Biochemist: The target is an MBL fold metallo-hydrolase from Leptotrichiaceae, possibly one domain of it: MNVKLFMNYDTQGNSYVIDNGKDCYVVDPGGRKMAPVIEYIKENNLNLIGILLTHGHFDHIIGIPEIIEYRDIPVYISEKDYDFLYNPNLSLTTWIKLDFKLSADVKVIKLKENDEIFGMKIIETPGHTHGGICFYNEKEKILISGDTIFKMTYGRTDLPTGNSEDMKKSIERLMKLDGEIIVYPGHGGHTYIKDERHNYGF
The starting nanobody, numbered sequentially rather than by an antibody scheme, is: QVQLVESGGGLVQAGGSLRLSCAASRSISSLVIMGWYRQAPGKQRELVADIFLFGATDYADSVKGRFTIARDNAKNTAYLQMNSLKPEDTAVYYCNAEGLSMLDANLWGQGTQVTVSS

In silico complex, binder last:
């Protein structure tokens, strides 16, 4: 599985293109300029088959319409963050003075714990939002962590649906995974489980 | 830890201008909201101006038409242009910022003094 980072300059959220050499997903299209993502897909002759969302905040979702305009494909989100796509107070698009709601015409598929997609297992990691999830490729030791863990820090828990006790449990769960797992976070640079363990007392 | 550093305060005569700057140290997420609050002696801290990630702004009624807030997202910096200053604008001005990580949630600067003489 190949993972290509696209750091959205305007929101500083991370988008990814993940591919198997043929098919691809866009993870967290969180910028207002998705052209670099779309151009990469075209240049590499990849077949875009879906959008994967780690959670429902604006800096992970506001690029969805631009991707859908290029290719009309399903959006995958935790069943617990589903409403974020249609409620600007949950997605925090109100914080940026936008009134973003996903069009009802876009197909949305709900994910839950232990679902599998593209060779990845869904891990529910509530804390930053109540429906935050990670995409875990156990075979290749890859974790797409969204805003649960970052390099040297973690997502805030004081926004709507956030919970600090849930975050603690979610982080404890992730720190028990194989230390050689590479973590692709929702913000900042990649890290490894073994490199983050000391930050959390493990 | 993300730090906010204010500059540009000082002493100015009534009718004069000052430009405040607030620079954030390195952050891993966008500062979604940046703003200025002020506190005069014996008064509560009050909002002066906010600027949102994509340029929308809010101003206190007392400063509308005189103050302008702007931001440079590449530099993680906000600016407050204060024109037509009045003695009533005398206060400590605090920069505030709001990000999406534990390191940049609800940030405050140490404050810069603005003194407007009559």
Where does it sit?

Structural biologist: On a site made mostly of loops. Its CDR1 reaches the target's Thr11, Phe58 and Trp95, CDR2 covers Ile96 and Lys97, and CDR3 runs along Thr153 to Arg156. Every structure and outcome here is calculated, with nothing measured.

Biochemist: What does the binder mutant Ile28Pro + Met102Gln do?

Structural biologist: Predicted binding is about unchanged, so the starting design remains the incumbent. Pro28 gives up packing on the target's Phe150, while Gln102 keeps the backbone hydrogen bond to Tyr154 and adds one to Gly155. Loss and gain may cancel.

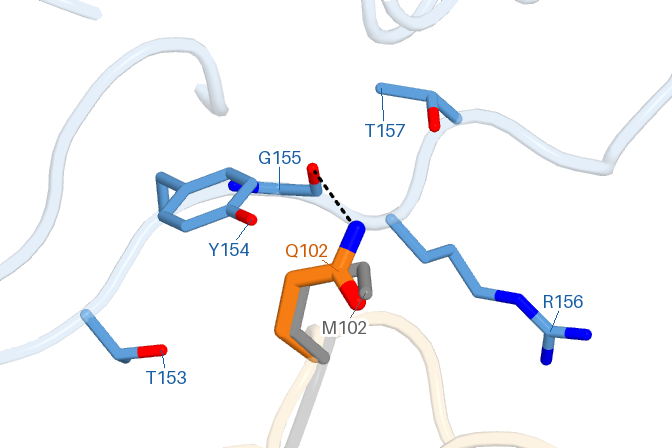
Met102Gln near Tyr154, Gly155 and Arg156, with the old side chain gray, the new one orange and target residues blue. Dashes in these pictures mark polar contacts in a single prediction; only those that persist from model to model count as bonds in the text.

Biochemist: And Asp58Glu + Ser101Trp?

Structural biologist: It is predicted to bind worse. Glu58 retains the salt bridge to the target's Lys97, and Trp101 reaches Phe150 and His187. But the binder's Ile28 and Met102 lose packing, so the bulky ring may displace its neighbors.

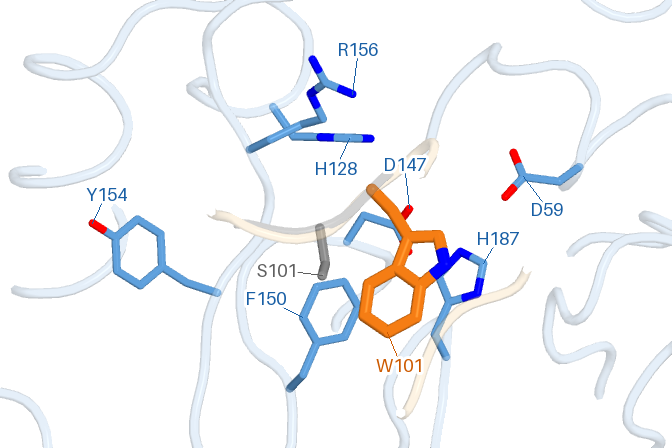
Ser101Trp with the target's Phe150, Arg156 and His187.

Biochemist: What about Ser29Gly + Leu100Phe?

Structural biologist: That comes out ahead in the prediction and becomes the incumbent. Leu100 packed only on the target's Phe58; Phe100 also reaches His57, Asp59, Leu92, His128 and Leu159. Filling that pocket plausibly helps, though Gly29, which largely lets go of His187, arrives with it.

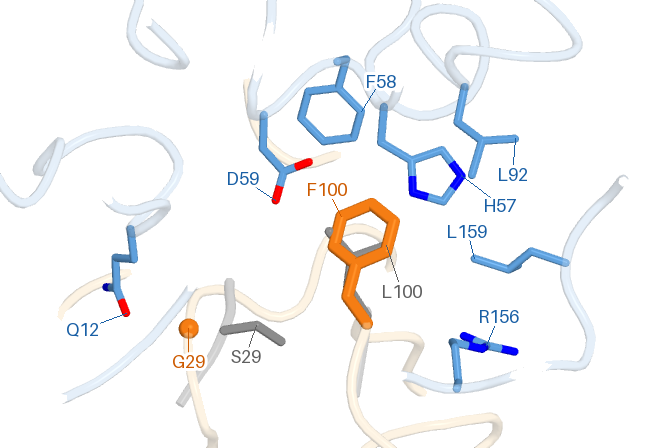
Leu100Phe and Ser29Gly with the target's Gln12, His57, Phe58 and Leu92.

Biochemist: Val32Ile + Phe54Gly + Ser101Lys?

Structural biologist: This is expected to be a far weaker binder, with no reliable placement. Phe54 lay against the target's Arg32, Ile62, Ile96 and Leu98, and glycine cannot replace that packing. It is one suspect among three swaps.

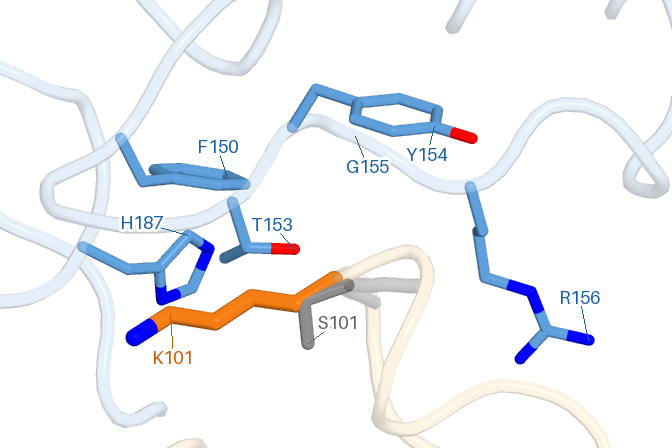
Ser101Lys near the target's Phe150, Tyr154 and His187.

Biochemist: How does Asp58Leu + Met102Val fare?

Structural biologist: It falls far behind in the prediction, and its docking is uncertain. Leucine cannot form the salt bridge to the target's Lys97, and valine lacks methionine's reach along Tyr154 to Arg156. Either could matter.

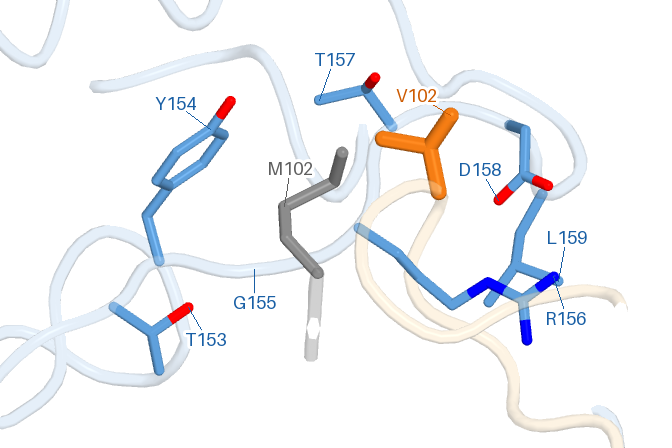
Met102Val laid onto the earlier pose, near the target's Tyr154 and Arg156.

Biochemist: Gly29Leu + Phe52Tyr + Glu98Asn?

Structural biologist: These are predicted to destabilize the complex greatly, leaving no trustworthy pose. The binder's Glu98 packed on the target's Trp95 and paired with Arg156. Neutral asparagine forfeits that salt bridge, which may contribute.

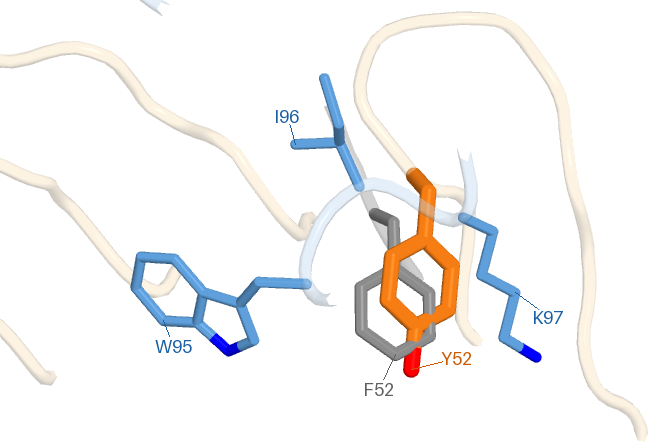
Phe52Tyr beside the target's Trp95, Ile96 and Lys97.

Biochemist: What happens with Ser30Ala + Ile33Pro + Leu53Phe?

Structural biologist: The mutant is predicted to bind much worse, without a settled orientation. The old residues touched the target's Gln12, Trp95 and Phe58, respectively. Proline might distort the backbone, or phenylalanine crowd its niche, but I cannot separate them.

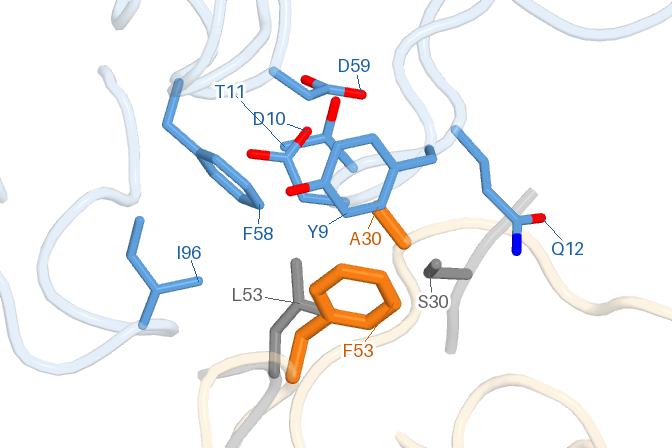
Ser30Ala and Leu53Phe laid onto the earlier pose, near the target's Thr11, Gln12 and Phe58.

Biochemist: And Phe52Tyr + Phe100Leu?

Structural biologist: A weaker binder is expected. Tyr52 keeps the contacts with the target's Trp95 and Lys97, whereas Leu100 leaves the pocket for Trp95 and loses a backbone hydrogen bond to Arg156. That retreat seems the likelier cost in this setting.

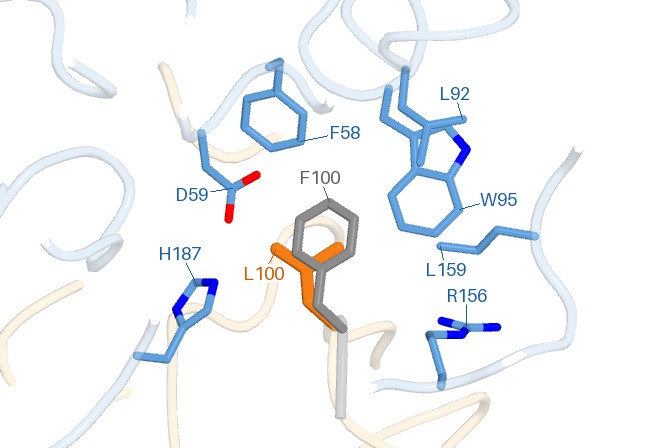
Phe100Leu with the target's Phe58, Leu92 and Trp95.

Biochemist: Ser30Thr + Phe100Leu + Leu103Pro?

Structural biologist: Together they are predicted to stabilize the complex greatly, making a new incumbent. Ser30 touched the target's Gln12; Thr30 instead hydrogen-bonds to Asp59 and the Thr11 backbone and packs on Phe58, as suits a side chain with both hydroxyl and methyl. Leu100 lies on Phe58, Asp59 and Trp95, and Pro103 trades Thr153 for Tyr154 and Arg156. The binder's framework Asn73 also gains hydrogen bonds to Asp10 and Gln12. No swap earns sole credit, but the model evidently does not require Phe100.

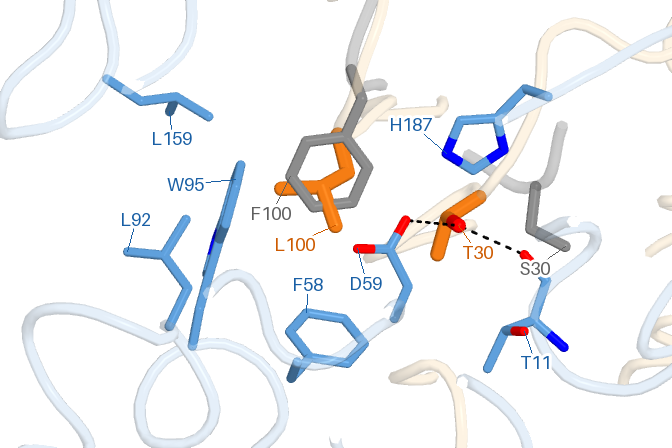
Phe100Leu and Ser30Thr with the target's Thr11, Phe58, Asp59 and Trp95.

Biochemist: What about Leu53Ser + Leu100Phe?

Structural biologist: The prediction puts it far behind. Phe100 regains much of the pocket, but little Ser53 abandons leucine's packing on the target's Thr11 and Phe58, and the binder's Asn73 releases Asp10. Filling the pocket apparently cannot compensate.

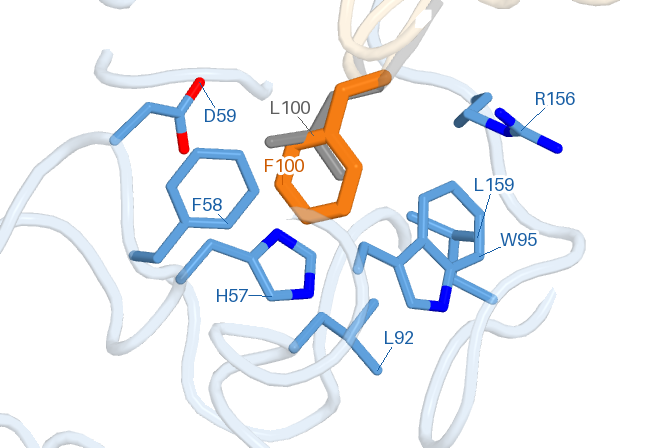
Leu100Phe with the target's His57, Phe58, Leu92 and Leu159.

Biochemist: Thr30Ala + Val32Met + Leu100Ala?

Structural biologist: Predicted binding holds about level, and the incumbent stays. Both alanines still touch the target's Phe58 but lose Asp59. The longer Met32 extends from Trp95 to Phe58 and Ile96, perhaps making up the difference.

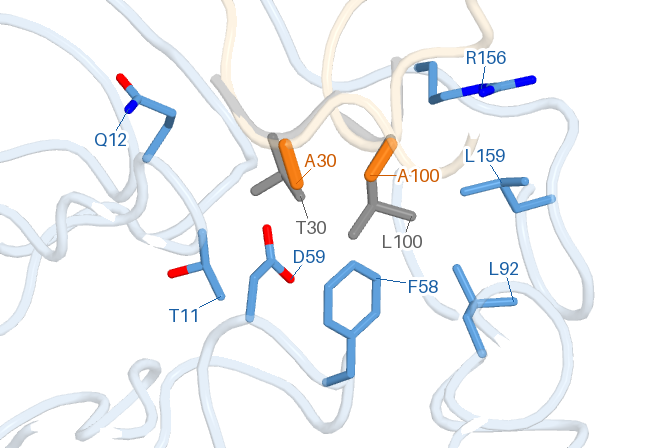
Thr30Ala and Leu100Ala with the target's Thr11, Phe58 and Asp59.

Biochemist: How about Phe54Asp + Leu100Trp?

Structural biologist: It is predicted to bind far worse. Asp54 forms a salt bridge with the target's Arg32 but surrenders packing on Ile96 and Leu98. Trp100 reaches His57, His128 and His187, yet the pose shifts and the binder's Thr30 loses Thr11 and Phe58. A charge pair seems a poor substitute for the Phe54 ring.

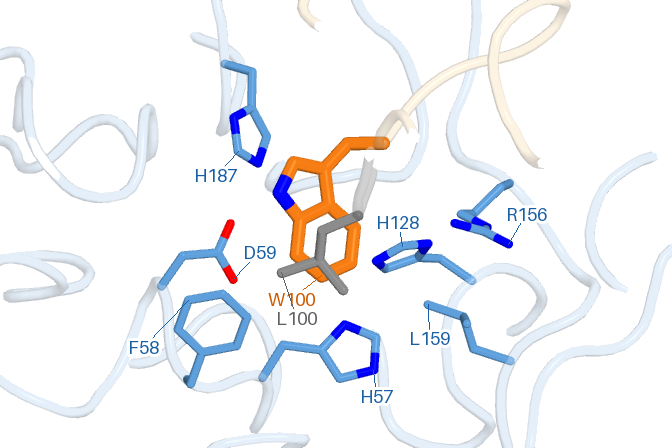
Leu100Trp with the target's His57, Asp59, His128 and His187.

Biochemist: Ile33Val + Leu53Arg + Leu100Lys?

Structural biologist: A much weaker binder is expected, and no dependable pose emerges. Both leucines rested on the target's Phe58, where burying charges would probably be costly. Ile33 only grazed Trp95.

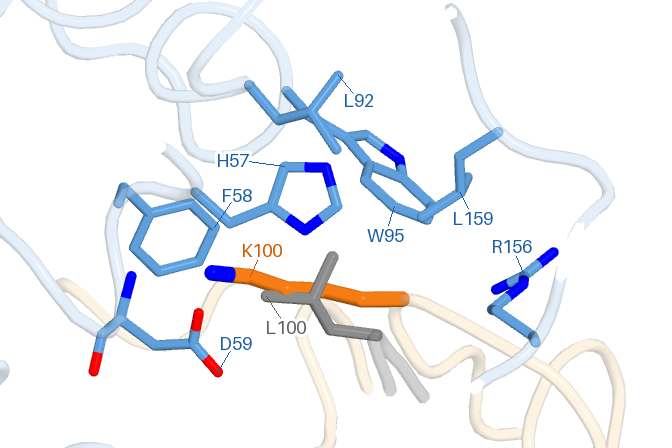
Leu100Lys laid onto the earlier pose, near the target's Phe58, Asp59 and Trp95.

Biochemist: And Ile33Gly + Leu53Phe + Leu100Ile?

Structural biologist: That comes out far behind in the prediction. Gly33 makes no lasting contact, Phe53 exchanges the target's Phe58 for Asp10 and Ile96, and Ile100 loses Asp59. Framework packing on Tyr9, Asp10 and Gln12 also goes, suggesting a poorer overall fit.

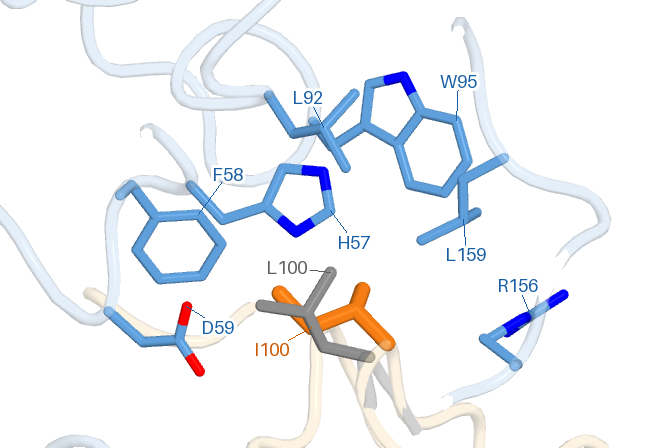
Leu100Ile with the target's Phe58, Asp59 and Trp95.

Biochemist: Phe52Arg + Ala56Val + Leu100Tyr?

Structural biologist: The swaps are predicted to destabilize the complex severely, and placement becomes unreliable. Phe52 and Ala56 both packed on the target's Lys97, which arginine might repel. Tyr100 also brings extra bulk toward Phe58, so blame is uncertain.

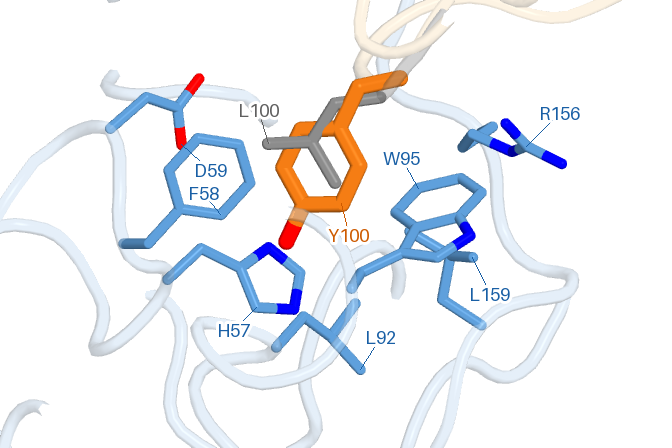
Leu100Tyr near the target's His57, Phe58 and Trp95.

Biochemist: What does Phe54Ala + Glu98Asn do?

Structural biologist: It is predicted to bind much worse, with no convincing arrangement. It removes both the ring lying on the target's Ile96 and Leu98 and the charge pairing with Arg156. Every mutant altering either position fares badly, though always alongside other swaps.

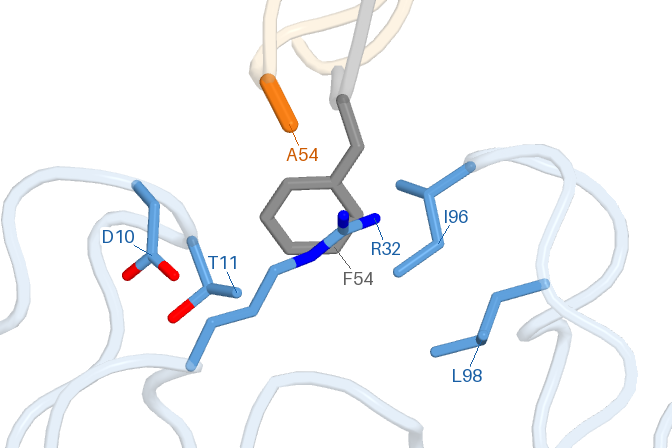
Phe54Ala near the target's Asp10, Arg32, Ile96 and Leu98.

Biochemist: Val32Pro + Ile33Val?

Structural biologist: This is expected to be a stronger binder and takes over as incumbent. Pro32 keeps valine's contact with the target's Trp95 and adds Phe58, while Val33, like isoleucine, only brushes Trp95. Proline's ring suits aromatic faces and may also stiffen CDR1.

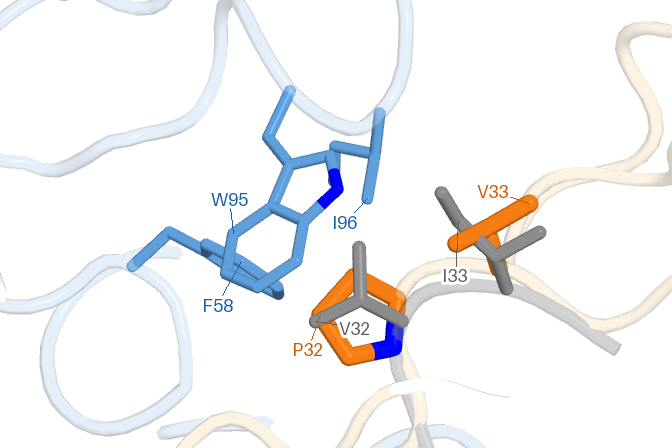
Val32Pro and Ile33Val with the target's Phe58, Trp95 and Ile96.

Biochemist: And Thr30Pro + Pro103Gln?

Structural biologist: The prediction leaves it far behind. Pro30, lacking a hydroxyl and a backbone NH, loses the hydrogen bonds to the target's Thr11 and Asp59. Gln103 leaves Tyr154 and Arg156, and the binder's Asn73 loses Asp10 and Gln12. Much of the network gained earlier seems undone.

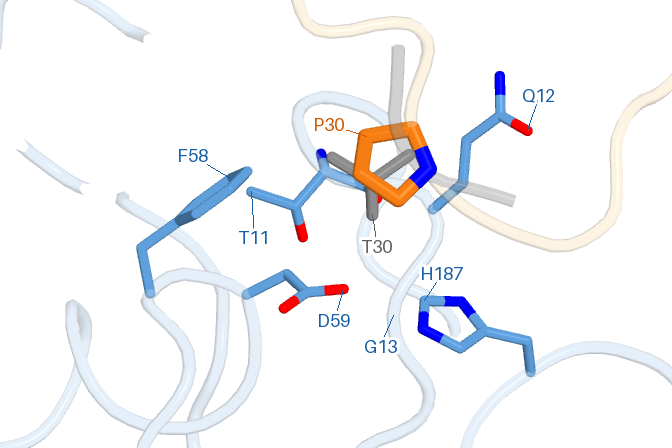
Thr30Pro with the target's Thr11, Phe58, Asp59 and His187.

Biochemist: Which design is best overall?

Structural biologist: The one carrying Ser29Gly + Ser30Thr + Val32Pro + Ile33Val + Leu103Pro, with Leu100 restored. It is predicted to bind far better than the start, with a confidently modelled interface.
Its sequence is: QVQLVESGGGLVQAGGSLRLSCAASRSIGTLPVMGWYRQAPGKQRELVADIFLFGATDYADSVKGRFTIARDNAKNTAYLQMNSLKPEDTAVYYCNAEGLSMPDANLWGQGTQVTVSS

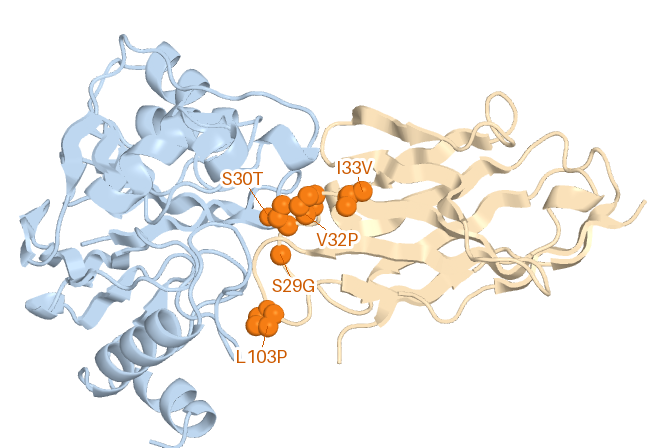
The final complex, target pale blue and binder pale orange, with side chains differing from the start as orange spheres.

Biochemist: So what does this target want from a binder?

Structural biologist: The predictions favor nonpolar cover for its Phe58, Trp95 and Ile96, supplied by the binder's Pro32, Leu53, aromatic Phe54 and Leu100, with Phe52 against Lys97. Position 100 accepts leucine, phenylalanine or alanine in the right company. They also favor a small residue at 30, with threonine able to hydrogen-bond to the target's Thr11 and Asp59, and framework Asn73 resting against Asp10 and Gln12. The target's Arg156 is met by the binder's acidic Glu98, the CDR3 backbone and Pro103.

Since the swaps come in groups, the cautions are inferences. The predictions disfavor shrinking the binder's Phe54, neutralizing Glu98, putting polar or bulkier residues at 53, and placing proline at 30. Extra contacts from a large side chain seem not to pay when they loosen the rest of the interface.